# Point mutations in a nanobody against a heme iron utilization protein

The target is a heme iron utilization protein from Oceanospirillales.

Target sequence: MQAYKAIHGDQAQGLLEILSRWGPLTTIVFSGGSVFEFKGAFPEGSVAEGFYNFGHSGSGGFQGHLNLKLVQSITFQDKPHRGKQSYAFVFRDKGHECIFKIFLGRDENGVLIPKQVEDFKEMQEQAMVFETEQMEQSNAR

Starting nanobody, numbered sequentially along its chain: QLQLVESGGGLVQAGGSMRLSCAASRNTDKDAVGWHRQAPGKQRELVAKIGVFFTYYADSVKGRFTISRDNTKNTVYLQMNSLKVEDTAVYYCAAYDSKEKKIYWGQGTQVTVSS

Predicted starting complex, target first:
């Protein structure tokens, strides 16, 4: 299980709160072979009854209720898509199946936003610190 | 070379509270800093972690322990409430210097929870 970089699912609320301040993103939900996407800032939200309830006070008209009890992990997707580099947070259930994804956004010229990419990569590094064999290779004998 | 000094450990009754401090020799506000513990005969475990983007708590301490930092004092704290006998361990502060790709450890502070 140390072969992939992941945020623990109990951090989902905190992550979504951070992402609401990142500006343009693309949220993608897969349903029955269909794909639904929202382009815009991820909305602000709050927790009630084990759900992260978002979108009432946000911009862009995207609303929802994420069942936080079902989020096991959030993995970092870092791969090209149609010849362009792409990055996403992948929210996963207890079976490690995708619940939904939030892709990093692009500017008006279709180019990844440098600050988002920088923060994504730093977040990936910090999510794995003290959780991997590389920590045990330094001073942790 | 980053140096970390833990303080605040000692003996406490079950149900009590204690705050540990980890003083750093330089500013660590851009680094990940973690508290770990090791009980006799057990593997060292991460208890809590604070980074630029989020905090993390092990399931065994959620709701009882709070990690925080005071960047004006280069210090990270672990507030431990509702202490249990099973919290007894040596507690270590660790910091990850992302430029050097190195983890620096403090020397540890003993926490003993008596019933």
């Amino acid at each position: 299980m140390q072969a992939y970089k992941a945020i623990h699912g109990d951090q989902a609320q905190g992550l979504l709160e951070i992402l609401s301040r990142w500006g343009p993103l693309t949220t993608i939900v897969f349903s029955g072979g269909s794909v639904f996407e929202f382009k815009g800032a991820f909305p602000e939200g709050s927790v009630a009854e084990g759900f992260y309830n978002f979108g009432h006070s946000g911009s862009g008209g995207f609303q929802g209720h994420l069942n936080l009890k079902l989020v096991q992990s959030i993995t970092f997707q870092d791969k090209p898509h149609r010849g362009k580099q792409s990055y996403a947070f992948v929210f996963r259930d207890k079976g490690h199946e995708c619940i939904f994804k939030i892709f990093l956004g692009r500017d008006e010229n279709g180019v990844l936003i440098p600050k988002q990419v920088e923060d994504f990569k730093e977040m990936q590094e910090q999510a794995m610190v003290f959780e991997t064999e590389q920590m045990e290779q330094s001073n942790a004998r | 070379q980053l140096q970390l000094v833990e303080s605040g450990g000692g003996l406490v009754q079950a149900g009590g509270s204690m705050r540990l401090s980890c003083a750093a020799s330089r500013n660590t506000d851009k680094d990940a800093v973690g508290w770990h513990r090791q009980a006799p005969g057990k593997q060292r475990e991460l208890v809590a972690k604070i980074g630029v983007f989020f905090t993390y708590y092990a399931d065994s301490v959620k709701g009882r322990f709070t990690i925080s930092r005071d960047n004006t004092k280069n210090t990270v704290y672990l507030q431990m409430n509702s202490l249990k006998v099973e919290d007894t361990a040596v507690y270590y502060c660790a910091a990850y210097d992302s430029k050097e790709k190195k983890i620096y450890w403090g020397q540890g502070t003993q926490v003993t929870v008596s019933s």

Nothing here is measured experimentally; both the structures and the effects of mutation are computational predictions.

## 1. Variant G34M

G34M is predicted to weaken binding. Gly34, in the binder's CDR1, only grazes the target's Phe130, and with methionine in its place the complex cannot be modelled reliably. There may be too little room for a side chain here, but no dependable contacts are available to confirm this. The starting sequence remains the working design.

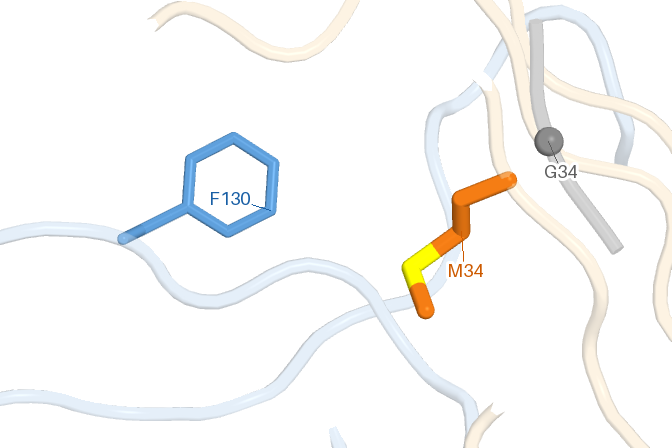
G34M beside target Phe130, with the old side chain in gray, the new one in orange and the target residue in blue. In every panel, a dashed line is a polar contact in that particular model; only those that persist from model to model count as bonds in the text.

## 2. Variant A32V

The expectation is that A32V strengthens binding. In CDR1, Ala32 rests against target Gln126 alone, whereas valine also reaches Val129 and Phe130. Its extra methyl groups probably fill space beside these nonpolar residues, outweighing the loss of binder Lys30's backbone hydrogen bond to Gln126 and of binder Phe54's contact with target Ala127. The mutation enters the working design.

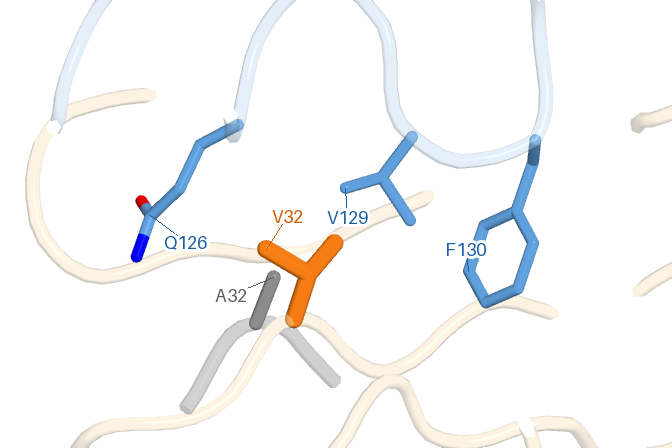
A32V with target residues Gln126, Val129 and Phe130.

## 3. Variant D29E

Modelling D29E suggests unchanged binding to the target. Neither aspartate nor glutamate at this CDR1 position makes a lasting contact across the interface, so lengthening the side chain while keeping its charge appears to matter little. Asp29 is retained.

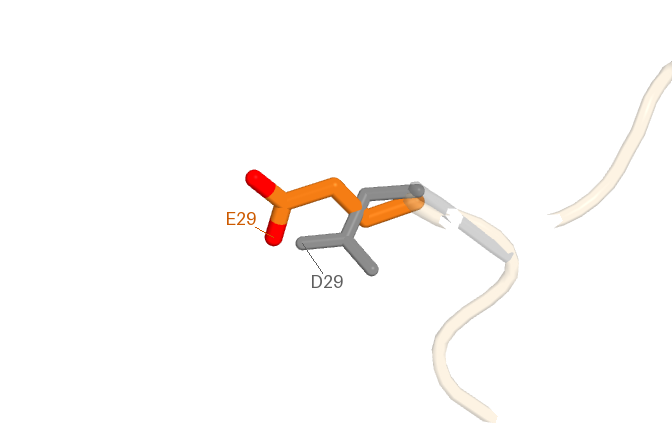
D29E, with the old binder laid onto the new pose and no target residue near enough to draw.

## 4. Variant V52T

As a result of V52T, predicted affinity increases. Val52, in CDR2, lies against target Gln126 and forms a backbone hydrogen bond with it. Threonine preserves that bond and adds hydrogen bonds to the target's Glu122 and Gln126, while binder Phe53 gains contact with target Asp119. The exchange replaces a methyl with a hydroxyl at little cost in shape, which seems to suit this polar stretch of helix. Thr52 is carried forward.

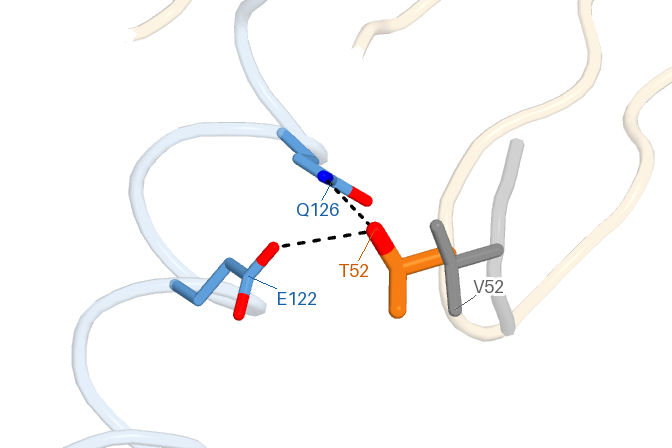
V52T with target residues Glu122 and Gln126.

## 5. Variant K101R

For K101R, computed binding shows no appreciable change from the working design. Lys101, in CDR3, lies along target Glu125 and forms a salt bridge with it. Arginine gives up the packing but keeps the bridge, suggesting that the charge pairing is what matters most here. The working design keeps lysine.

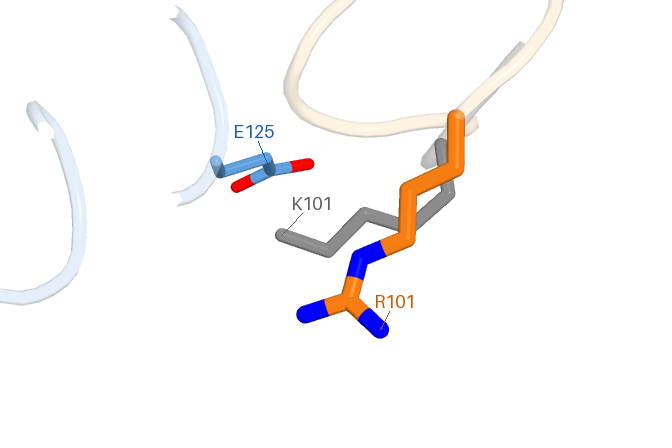
K101R beside target Glu125.

## 6. Variant Y56N

Y56N is predicted to improve binding. Although Tyr56 of CDR2 meets target His8 in the starting complex, it has no consistent partner in the working design. Asparagine only brushes the target's His8 and Gln11, so the contacts do not readily explain the gain. A small polar side chain may simply be easier to accommodate here. Asn56 joins Val32 and Thr52 in the working design.

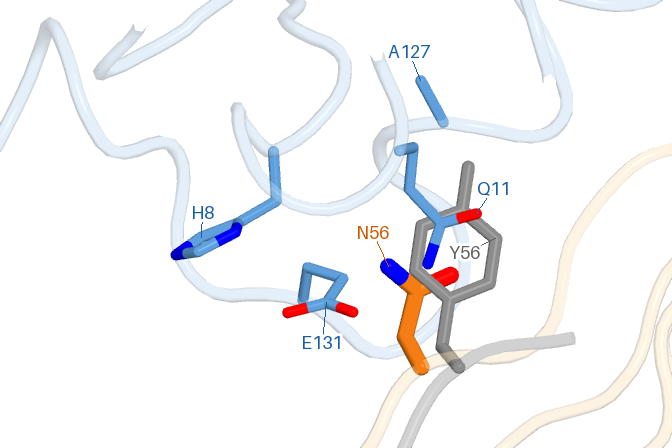
Y56N with target residues His8, Gln11, Ala127 and Glu131.

## 7. Variant F54Y

The expectation is that F54Y greatly weakens binding. Phe54, in CDR2, sits in a largely hydrophobic patch formed by target Ile7, Gln11, Leu15, Ile18 and Met123. Tyrosine keeps Ile7 and Gln11 but trades the remaining packing for target Gln126 and Ala127, and hydrogen bonds to the backbone of Met123 and Ala127. Elsewhere, binder Arg44 and Trp105 pick up target Gln137 and Glu133 respectively, and binder Thr52 stops packing against Glu122.

The likely explanation is that the hydroxyl needs a polar partner and draws the ring away from the nonpolar surface, a loss that the new hydrogen bonds do not repay. Phe54 stays.

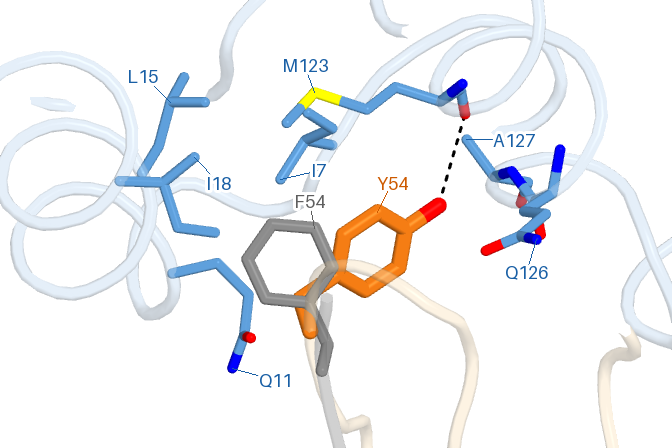
F54Y among target residues Ile7, Gln11, Leu15, Ile18, Met123, Gln126 and Ala127.

## 8. Variant A94W

Modelling A94W suggests poorer binding to the target. Ala94, in CDR3, contacts target Phe130. Tryptophan reaches target Val129 as well, and binder Trp105 now meets Phe130. However, the binder's Val32 and Leu46 both lose their hold on that ring, and its Thr52 no longer packs against Glu122. The bulky indole apparently disturbs a pocket that already fits Phe130, and the mutation is set aside.

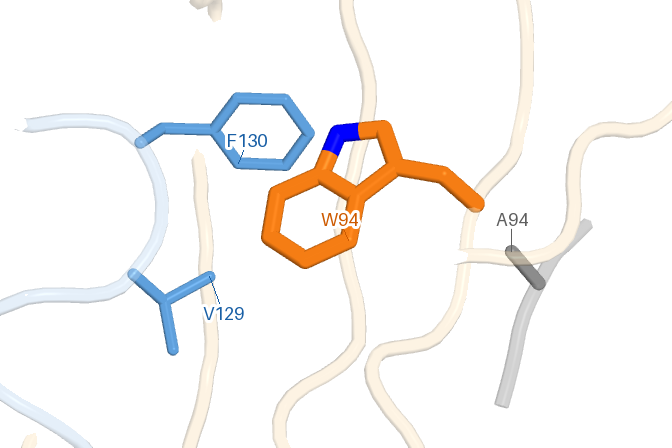
A94W with target residues Val129 and Phe130.

## 9. Variant A95W

As a result of A95W, predicted affinity decreases. This CDR3 position makes only marginal contact with target Phe130, whether it holds alanine or tryptophan. The differences arise elsewhere: binder Lys30 gains contacts with target Glu122 and Gln126, and binder Phe53 with Gln126, while binder Thr52 loses both its hydrogen bond and its packing with Glu122. The cost may therefore be indirect, with the added bulk unsettling the loops. Ala95 is kept.

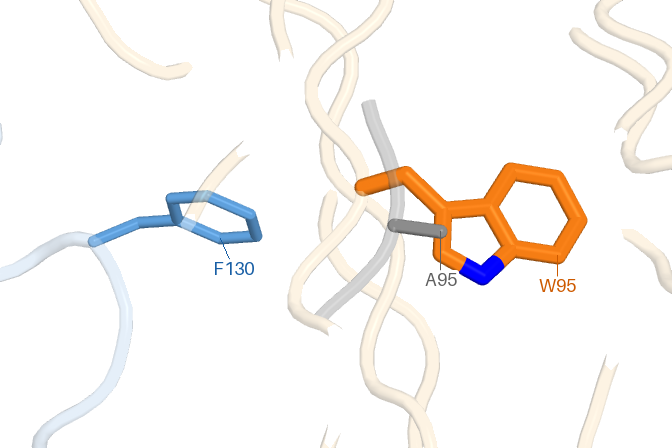
A95W beside target Phe130.

## 10. Variant T55I

For T55I, computed binding is about level with that of the working design. Thr55, in CDR2, makes a backbone hydrogen bond to target Gln11, and isoleucine does the same. Because the interaction uses the main chain, the threonine hydroxyl appears dispensable. The mutation is not adopted.

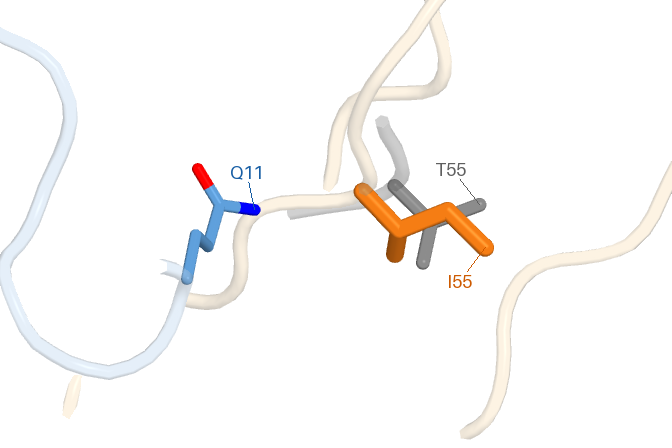
T55I beside target Gln11.

## 11. Variant N56I

N56I is predicted to weaken binding. Asn56 of CDR2 skims target His8 and Gln11, and isoleucine makes similarly faint contact with target Gln11 and Glu131. Nearby in the binder, Thr52 loses its hydrogen bond and packing with target Glu122, and Phe54 parts from Gln11, although Phe53 gains target Gln126. Taken with the tyrosine result, this suggests that the loop sits better with a small polar residue at this position. Asn56 remains.

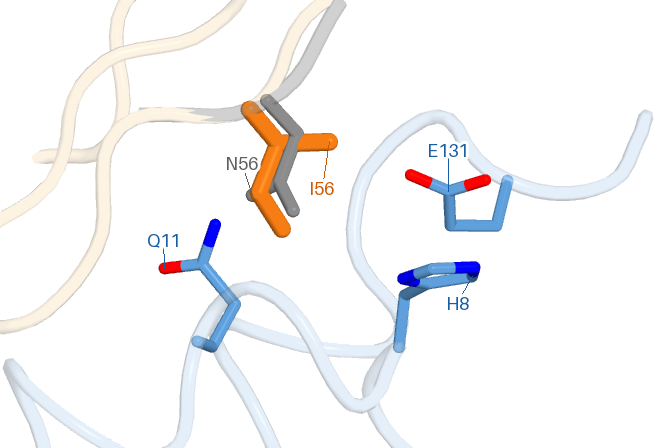
N56I with target residues His8, Gln11 and Glu131.

## 12. Variant G34W

The expectation is that G34W severely weakens binding. Where Gly34 of CDR1 lightly touches target Phe130, tryptophan lies against target Glu133. The binder's framework His36 loses Phe130, and its Lys49 loses both a hydrogen bond to the backbone of target Ala127 and a salt bridge with target Glu131. Since methionine also fares poorly here, glycine probably serves by leaving space for the target loop to approach. It stays in the working design.

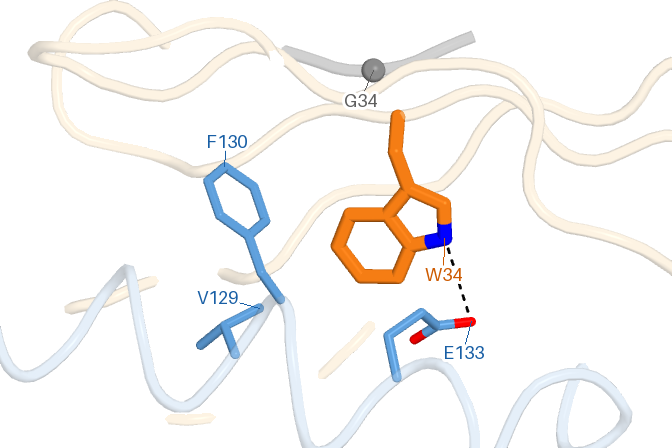
G34W with target residues Val129, Phe130 and Glu133.

## 13. Variant K101Y

Modelling K101Y suggests poorer binding to the target. The packing and salt bridge between CDR3's Lys101 and target Glu125 give way to a glancing contact from the neutral tyrosine. Given that arginine is tolerated, the loss of positive charge is the most plausible cause. Lys101 is retained.

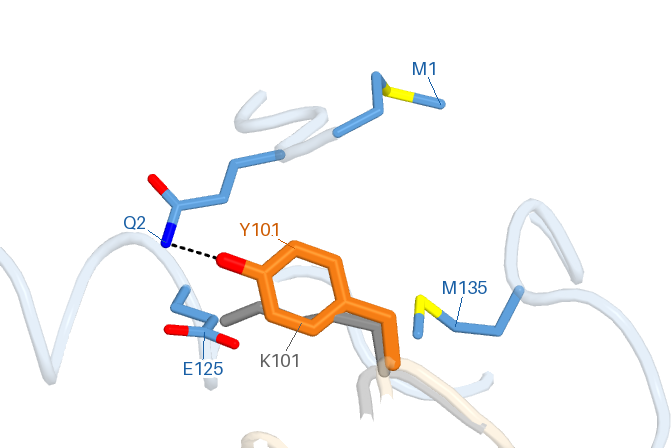
K101Y, with the old binder laid onto the new pose, and target residues Met1, Gln2, Glu125 and Met135.

## 14. Variant T55L

As a result of T55L, predicted affinity falls. Leucine preserves the backbone hydrogen bond from this CDR2 position to target Gln11, but the adjacent binder Phe54 loses contact with target Ile18. Threonine and isoleucine both branch at the beta carbon, whereas leucine branches farther out, so beta branching may help maintain the loop shape that positions Phe54. The working design keeps Thr55.

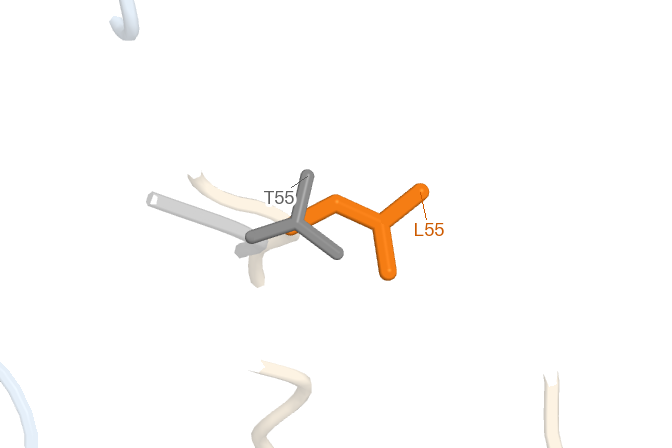
T55L, with no target residue close enough to be shown.

## 15. Variant K49M

For K49M, computed binding falls below that of the working design. Lys49, in CDR2, hydrogen bonds to the backbone of target Gln126, Ala127 and Val129, lies against Phe130 and Glu131, and forms a salt bridge with the latter. Methionine makes none of these polar interactions and simply rests against target Phe130 and Glu133.

The binder also moves on the target. Its Lys30 gains a salt bridge with Glu122 and a backbone hydrogen bond to Gln126, and its Leu46 a backbone hydrogen bond to target Gln137. Meanwhile, binder His36 and Leu46 release Phe130, and the salt bridge between binder Lys62 and target Asp10 breaks. The amino group of Lys49 thus appears to fix the binder's orientation, and lysine is kept.

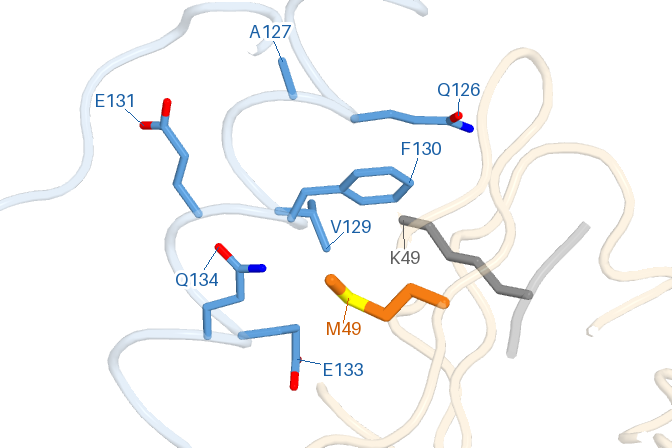
K49M among target residues Gln126, Ala127, Val129, Phe130, Glu131, Glu133 and Gln134.

## 16. Variant Y96R

Y96R is predicted to weaken binding sharply. Tyr96, in CDR3, hydrogen bonds to target Glu125 and packs against both Glu125 and Val129. Arginine still touches Glu125 and forms a salt bridge with target Glu122, but the binder settles into a different position. Its Asn56 gains target Met128, while its Val32 loses Val129 and Phe130 and its His36 also loses Phe130. A new charge pair seems a poor substitute for a ring that supports the hydrophobic packing. The mutation is discarded.

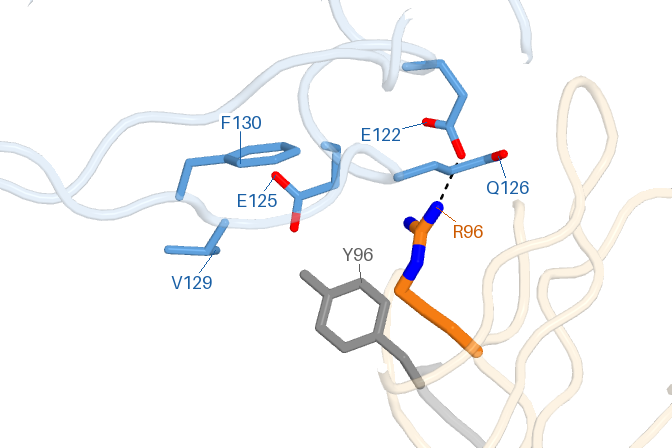
Y96R with target residues Glu122, Glu125, Gln126, Val129 and Phe130.

## The final design

The best design overall combines A32V, V52T and Y56N. It is predicted to bind far better than the starting nanobody, and its interface is modelled with confidence.

Final sequence: QLQLVESGGGLVQAGGSMRLSCAASRNTDKDVVGWHRQAPGKQRELVAKIGTFFTNYADSVKGRFTISRDNTKNTVYLQMNSLKVEDTAVYYCAAYDSKEKKIYWGQGTQVTVSS

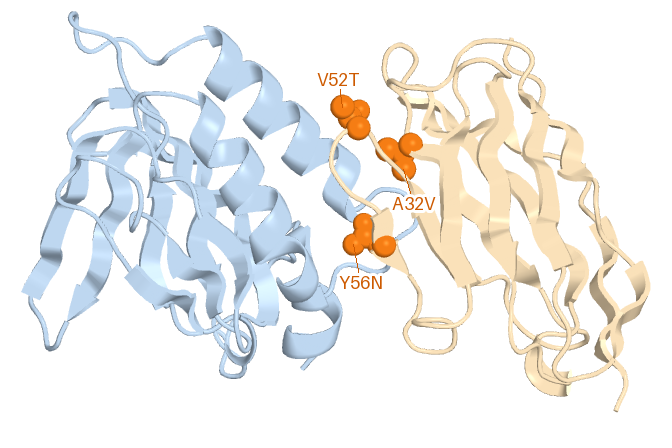
The whole final complex, with the target in pale blue, the binder in pale orange and the side chains changed by A32V, V52T and Y56N as orange spheres.

## What the target favors in a binder

The predictions favor a close nonpolar fit at two sites. Target Phe130 is enclosed by binder Val32, His36, Leu46, Ala94 and Ile103, where the modest step from alanine to valine at position 32 helps. On the target's helices, binder Phe53 and Phe54 cover the surface around Ile18 and Met123, with position 54 preferring a ring that has no hydroxyl.

Around these sites, the models favor specific polar side chains on the binder: Lys49 for the target backbone and Glu131, Thr52 for Glu122 and Gln126, Tyr96 for Glu125 and Val129, and lysine or arginine at 101 for Glu125. Framework Lys62 also pairs with target Asp10. Binder position 55 does best with a beta-branched residue, and position 56 with the small, polar asparagine.

The changes to avoid, on these predictions, are bulk at binder positions 34, 94 and 95, loss of positive charge at 49 or 101, and new polar contacts at 54 or 96 that come at the expense of hydrophobic packing.